Scientist: The target is the Impact N-terminal domain-containing protein from Ignavibacteria: MKIQPYKTLKSYIKSDLKEKKSIFLAKAYPVGNKDEVANILINLKKIHYDASHLCYAYRLLSGKSKFSDAGEPSGTAGIRILNAINHFGLENCLLVVIRYFGGTKLGIGSLGKAYYSVAFQVLSESNIITKKPFLQAEMKLPLASFNKLKSVLASNQIKVVETVYNSEISFKLQIPFELLGKIKSKMMEILKGEVVIAVKDEIIYK
The starting binder, a nanobody: QVQLVESGGGLVQAEGSLRLSCLVSGDVSPSDLNGWYRQAPGKQREFVARILDNGDTNYADSVRGRFTISKDNSKKTLYLQMGSLQPEDTAVYYCRLMTKLSYWGQGTQVTVSS

Backbone model:
């Protein structure tokens, strides 16, 4: 999987649309994994127990995506919701559309348009943010080199997450993924090789 | 029961300013009063701005930097401060209150002359 920035929702948002007598309520959530998706869906099914349909789609950064028509005719709900997510280029997004039937049947074309329209509407009203990848790193260096390192970190706007003082100094850092090579090279040069740098495999997005 | 009353519209010259207000009456929480929309002649109603209960705001790209949404929960009033107005901003402006369903006001006309 290529490591790169991704777009997602800043926070939960809802919107609605009325088509003929039916009400389509859209609720969009930032989510990180399938467990969060499952928990939200369980809660929504309790809240909207009296809805005619609770349809959804999601896309996760892991590459997993899913949609559900939840008893609507095949291809009328879930895929339309997913298409709206894809239009905005969002990852880690769950979008649920709850339908309350109003007594007037919609044709399949109109039904699909309604699901897409309300999904598009809620996302167009949402606050979309970009999350960037960071690597965690540990650096160990002699105590005598502390002020030199601190100055370099400050001038490069790198945030230190944790500092431990012993006969050596250990730093825990979060380094932008794209800058790792540059920062490692600069530290080795400035500290004349008197630094030990360990980079963790885990990527943090923020 | 629930009533939404927009005010503050009118005729203004380009580059001018207006402040729209939306007063909510009835048995509703002011936290549900959340957005402004507009509809120009021959166009569909479009999103302008929203504000969430936690203070987060979002704006349509066409108005970002020129318009500011705010609300006063004690007065049950939603505001839209519109600056640097252009003829393209001419529309009927609607506020929205959303509980389970959306409630809309009757709208207030904003006309920007060149």
């Amino acid at each position: 999987m290529k490591i790169q920035p991704y777009k997602t929702l800043k926070s939960y948002i809802k919107s609605d649309l009325k088509e003929k007598k039916s009400i389509f309520l859209a609720k969009a959530y930032p989510v990180g994994n399938k467990d969060e998706v499952a928990n939200i869906l369980i809660n929504l099914k309790k809240i909207h127990y009296d809805a005619s349909h609770l349809c959804y789609a999601y896309r996760l950064l892991s590459g997993k995506s899913k949609f559900s028509d939840a008893g609507e005719p095949s291809g009328t709900a879930g895929i339309r919701i997913l298409n709206a997510i894809n239009h905005f280029g969002l990852e880690n997004c769950l979008l649920v559309v709850i339908r309350y039937f109003g007594g007037t049947k919609l044709g399949i074309g109109s039904l699909g348009k309604a699901y897409y329209s309300v999904a598009f509407q809620v996302l167009s009203e949402s606050n979309i943010i970009t999350k960037k990848p960071f690597l965690q790193a540990e650096m160990k260096l002699p105590l005598a080199s502390f002020n030199k390192l601190k100055s370099v970190l400050a001038s490069n706007q790198i945030k230190v997450v944790e500092t431990v003082y012993n006969s050596e100094i250990s730093f825990k850092l979060q380094i932008p993924f794209e800058l790792l090579g540059k920062i490692k090279s600069k530290m080795m040069e400035i500290l004349k090789g008197e630094v030990v740098i360990a980079v963790k495999d885990e990527i943090i997005y923020k | 029961q629930v009533q939404l009353v927009e005010s503050g519209g009118g005729l203004v010259q380009a580059e001018g300013s207006l402040r729209l207000s939306c007063l909510v009456s009835g048995d509703v929480s002011p936290s549900d009063l959340n957005g402004w929309y507009r509809q120009a002649p021959g166009k569909q109603r479009e999103f302008v701005a929203r504000i969430l209960d936690n203070g987060d705001t979002n704006y349509a790209d066409s108005v970002r930097g020129r318009f500011t949404i705010s609300k006063d929960n004690s007065k049950k009033t939603l505001y839209l401060q519109m600056g640097s107005l252009q003829p393209e901003d001419t529309a009927v402006y609607y506020c929205r209150l959303m509980t389970k369903l959306s409630y809309w006001g009757q709208g207030t006309q904003v006309t920007v002359s060149s």
Where does it sit?

Colleague: On a target surface made of strand residues I13 to D16, I23, L25 and Y100, the helix residues Q121, S124 and E125, and nearby loops including K10 to Y12 and S126 to N127. The binder's CDR2 and CDR3 do most of the work, helped by framework residues Y37 and F47 at the target's E125. Numbers run sequentially along each chain. Structures and outcomes alike are computed here, not measured.

Scientist: Start in CDR3, with the triple mutant M98Y + K100R + L101F. How does it compare with the starting design, our first baseline?

Colleague: It is computed to be strongly unfavorable. In the baseline, M98 lies against the target's K14, S15 and D16, L101 rests on I23, and K100 only grazes L25. The mutant has no reliably predicted placement, so none of those contacts can be counted on. Three edits arrive together, so the blame can't be assigned. The baseline stays.

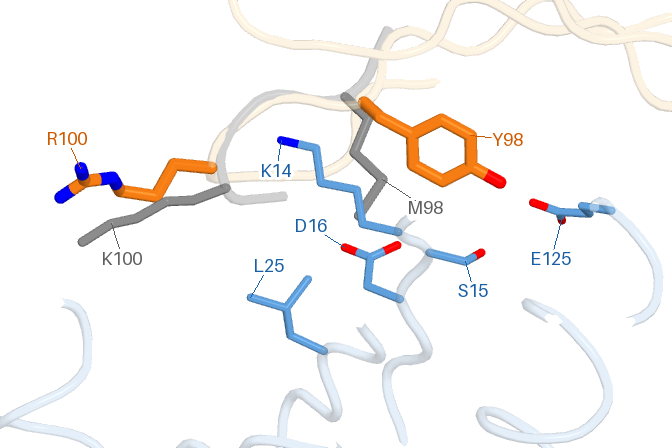
M98Y and K100R, with the old side chains gray, the new ones orange and the target's K14, S15, D16, L25 and E125 blue. Dashes in these pictures mark polar contacts in a single prediction; the description keeps to bonds found in a majority of the models.

Scientist: In CDR2, what about N58D?

Colleague: Strongly unfavorable, as computed. N58's side chain hydrogen-bonds to the target's backbone at E125 and S126, and the model can't settle on a pose once aspartate replaces it. A likely reason is charge: the edit puts a negative side chain beside the target's negative E125. The baseline is unchanged.

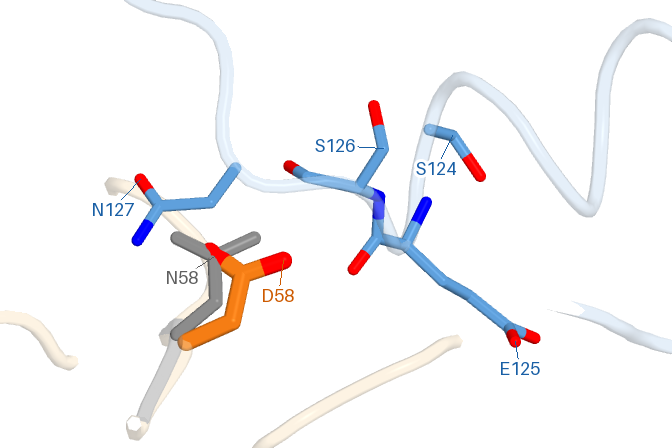
N58D with the target's S124, E125, S126 and N127.

Scientist: And R50Y, also in CDR2?

Colleague: That edit is computed to be unfavorable, though less severely than N58D. R50 lies against the target's I13 and hydrogen-bonds to the backbone of E125. With tyrosine there, the predicted pose is no longer trustworthy. Losing a positive charge close to E125 may be part of it. We keep the baseline.

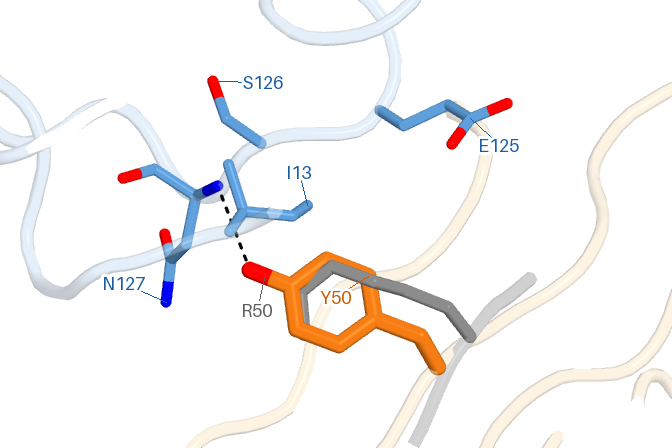
R50Y with the target's I13, E125, S126 and N127.

Scientist: Next, R50Y + N58T + M98T, which spans CDR2 and CDR3.

Colleague: This mutant, too, is computed to be unfavorable, and its placement is uncertain. It puts at risk R50's contacts with I13 and E125, N58's bonds to the backbone of E125 and S126, and M98's contact with K14, S15 and D16. R50Y is already unfavorable alone, but the shares of N58T and M98T can't be separated. Nothing is carried forward.

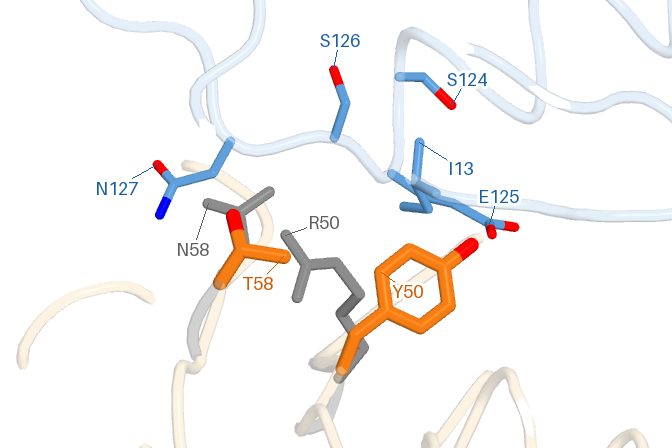
N58T and R50Y with the target's I13, S124, E125, S126 and N127.

Scientist: What does D56A do in CDR2?

Colleague: It is computed to be strongly unfavorable. D56 forms a salt bridge with the target's K10. Alanine has no charge to offer that lysine, which probably matters, and the mutant's pose can't be relied on. The baseline holds.

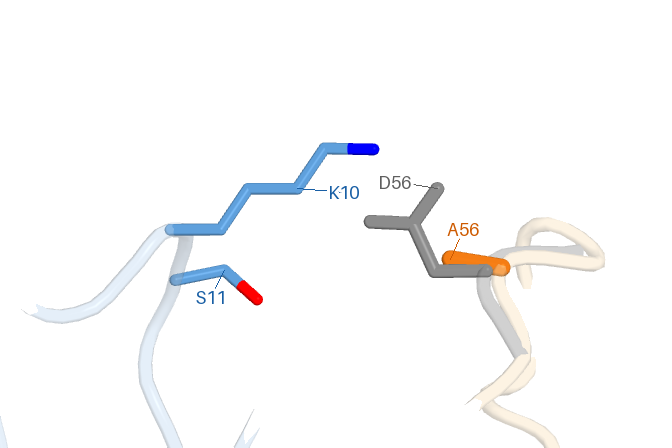
D56A with the target's K10 and S11.

Scientist: Then N58T + M98L + T99D, one edit in CDR2 and two in CDR3?

Colleague: Unfavorable, by the computation. N58 and M98 have the contacts already described, while T99 hydrogen-bonds to the target's K14 through its own backbone. No dependable pose emerges for the mutant, and with three edits at once the cause stays open. The baseline remains.

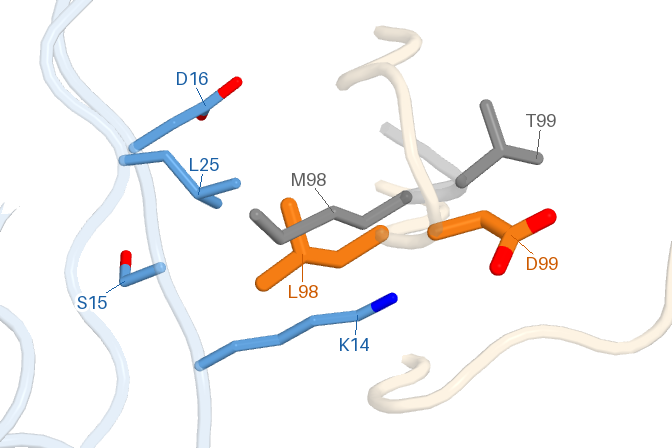
M98L and T99D with the target's K14, S15, D16 and L25.

Scientist: Moving to CDR1, how does S31D fare?

Colleague: It is computed to be favorable, and it becomes the new baseline. Position 31 has no steady contact with the target before or after the edit. The one listed gain is elsewhere: the binder's L52 now touches the target's I13. That hardly explains the result. The added negative charge might suit a target surface that carries lysines, but this is only an inference.

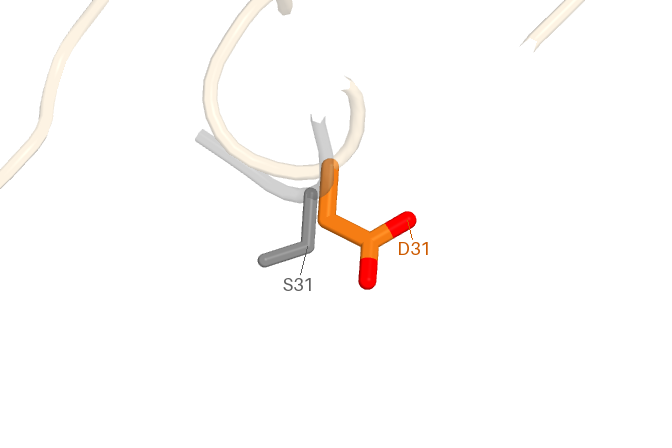
S31D, with no target residue close enough to be drawn.

Scientist: With S31D in place, what about M98I in CDR3?

Colleague: Strongly unfavorable, as computed. M98 covers the target's K14, S15 and D16, and the isoleucine mutant loses its well-defined pose. Both side chains are hydrophobic, so greasiness alone doesn't account for the drop; the contacts leave the reason unclear. The S31D baseline stands.

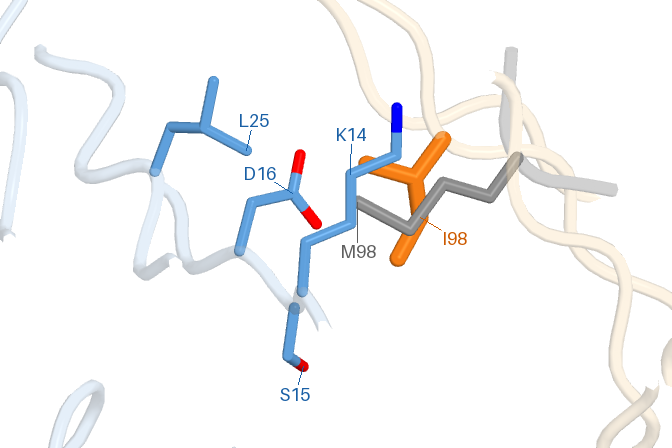
M98I with the target's K14, S15, D16 and L25.

Scientist: D53M, in CDR2?

Colleague: This one is computed to be strongly unfavorable. D53 makes only marginal contact with the target's Y12, yet the mutant has no trustworthy pose. So slight a contact doesn't explain so large an effect. The edit is dropped.

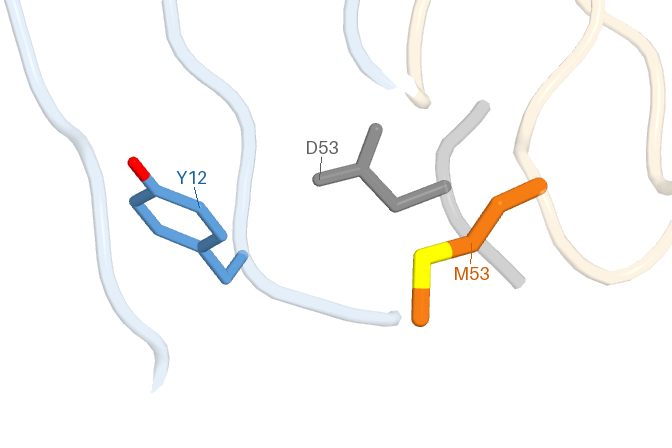
D53M with the target's Y12.

Scientist: And S102N, near the end of CDR3?

Colleague: The computation calls it strongly unfavorable. S102 bonds to the target's D16 twice over, through its backbone and through its side chain. Asparagine is also polar but larger, so it may not fit as well; the model gives it no clear placement. The baseline is still the S31D design.

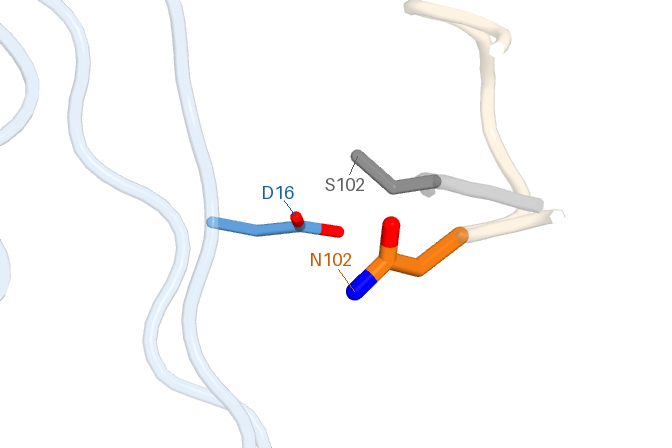
S102N with the target's D16.

Scientist: Now L101F by itself, in CDR3.

Colleague: It is computed to be strongly favorable, and it joins S31D in the baseline. L101 touches only the target's I23, whereas F101 reaches both I23 and Y100. The larger aromatic ring probably offers more surface to these two residues. Nearby, the binder's K100 gains a salt bridge with the target's D50 and contacts Y100, including a hydrogen bond. The same edit was part of the first mutant, so its neighbors matter.

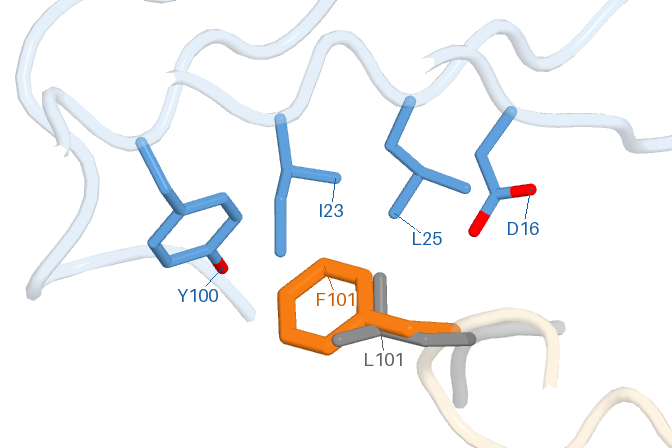
L101F with the target's D16, I23, L25 and Y100.

Scientist: Back to CDR1: L33Q?

Colleague: It is computed to be neutral, despite new contacts. L33 has no steady contact with the target, while Q33 lies against I13 and K14 and hydrogen-bonds to the backbone of K14. D31 also gains a salt bridge and a backbone hydrogen bond with K14, and D56 rests on K10. In exchange, L52 loses its contact with N127. The gains may simply be offset, and the baseline doesn't change.

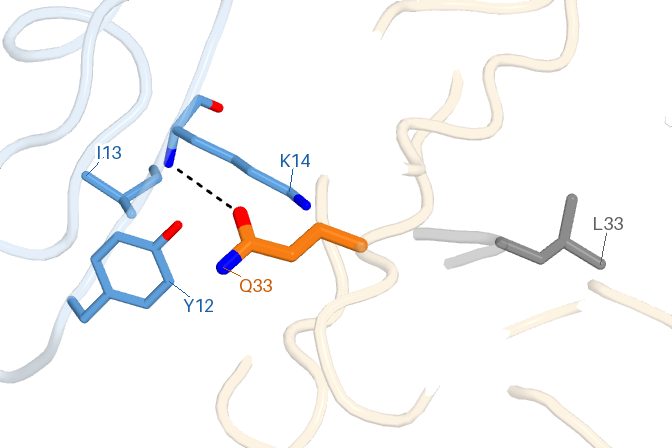
L33Q with the target's Y12, I13 and K14.

Scientist: What if L33Q comes with two CDR2 edits, as L33Q + R50K + N58S?

Colleague: That mutant is computed to be favorable, and all three edits enter the baseline. Q33 bonds to the target's backbone at Y12 and K14. K50 keeps what R50 has in this baseline: contact with I13, a bond to the backbone of K14 and a salt bridge with E125. S58 keeps the bond to the backbone of E125 but gives up S126 and N127. D56 adds K10 and a hydrogen bond to S11, while K100 loses its hydrogen bond to Y100. L33Q alone is neutral, so the gain seems to need R50K, N58S or the combination; which one isn't resolved.

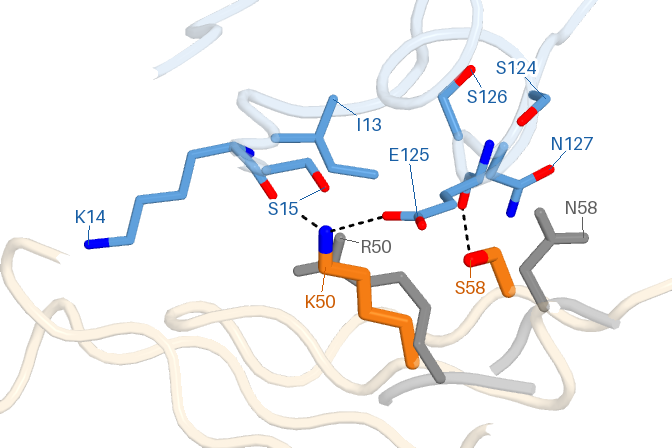
R50K and N58S with the target's I13, K14, S15, S124, E125, S126 and N127.

Scientist: On that baseline, R96Y in CDR3?

Colleague: Neutral, as computed. R96 forms salt bridges with the target's D16 and E125 and hydrogen bonds to S15 and the backbone of D16. Y96 only skims K14, S15 and D16. Elsewhere, D53 picks up Y12, M98 picks up L25 and K100 picks up H48, which may compensate. The baseline keeps R96.

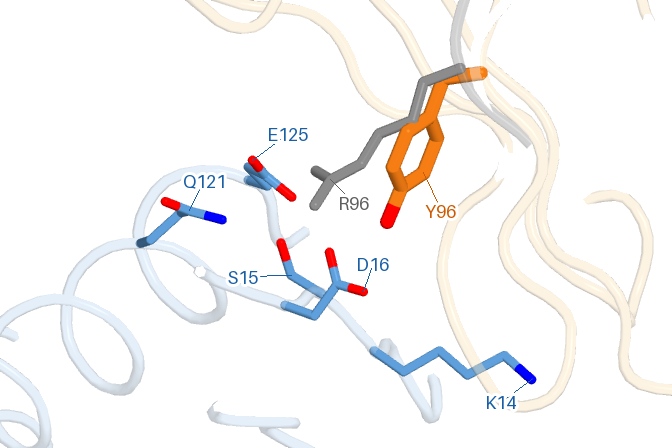
R96Y with the target's K14, S15, D16, Q121 and E125.

Scientist: And N54G + D56Y + F101Y, across CDR2 and CDR3?

Colleague: The computation finds it neutral as well. G54 loses N54's hydrogen bond to the target's S11. Y56 still covers K10 and now S11, but without D56's hydrogen bond to S11. Y101 keeps I23 and loses Y100, and M98 lets go of K14. Against that, D31 gains Y12 and a salt bridge with K27. Gains and losses may balance, though three edits together hide their separate effects. The baseline stays as it is.

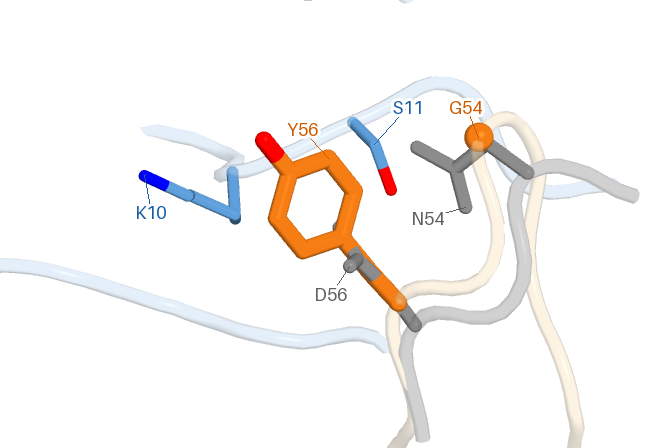
D56Y and N54G with the target's K10 and S11.

Scientist: So which design ends up best?

Colleague: The one carrying S31D + L33Q + R50K + N58S + L101F. It is computed to be strongly favorable against the starting design, with a confidently predicted interface. Whether it really binds is unknown.
Its sequence: QVQLVESGGGLVQAEGSLRLSCLVSGDVSPDDQNGWYRQAPGKQREFVAKILDNGDTSYADSVRGRFTISKDNSKKTLYLQMGSLQPEDTAVYYCRLMTKFSYWGQGTQVTVSS

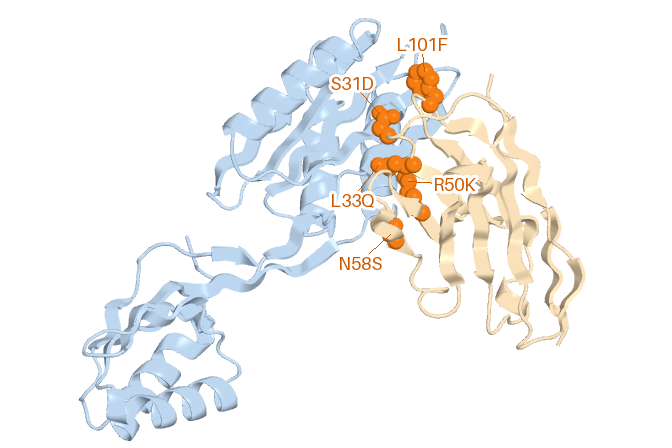
The whole final complex, with the target pale blue, the binder pale orange and the side chains that differ from the start as orange spheres.

Scientist: What does this target want from a binder, then?

Colleague: The predictions favor matching its charges and filling its strand surface. At 50, they favor a positive side chain that can reach I13 and E125: arginine and lysine both serve, while tyrosine does not. At 58, a small polar residue such as asparagine or serine suits the backbone of E125, and aspartate is best avoided; threonine appears only in unfavorable combinations. At 56, aspartate answers K10 and alanine fails, though tyrosine is tolerated within a neutral mutant.

In CDR3, phenylalanine at 101 is favored for I23 and Y100. Methionine at 98 and serine at 102 are best left alone: isoleucine and asparagine, respectively, are strongly unfavorable there. R96 has many contacts, yet tyrosine can replace it at no predicted cost. In CDR1, aspartate at 31 is favored, while glutamine at 33 is neutral alone and proven only in company. Keep D53 too, even though its contacts don't show why. Above all, a contact count is no verdict: L33Q adds several and gains nothing by itself.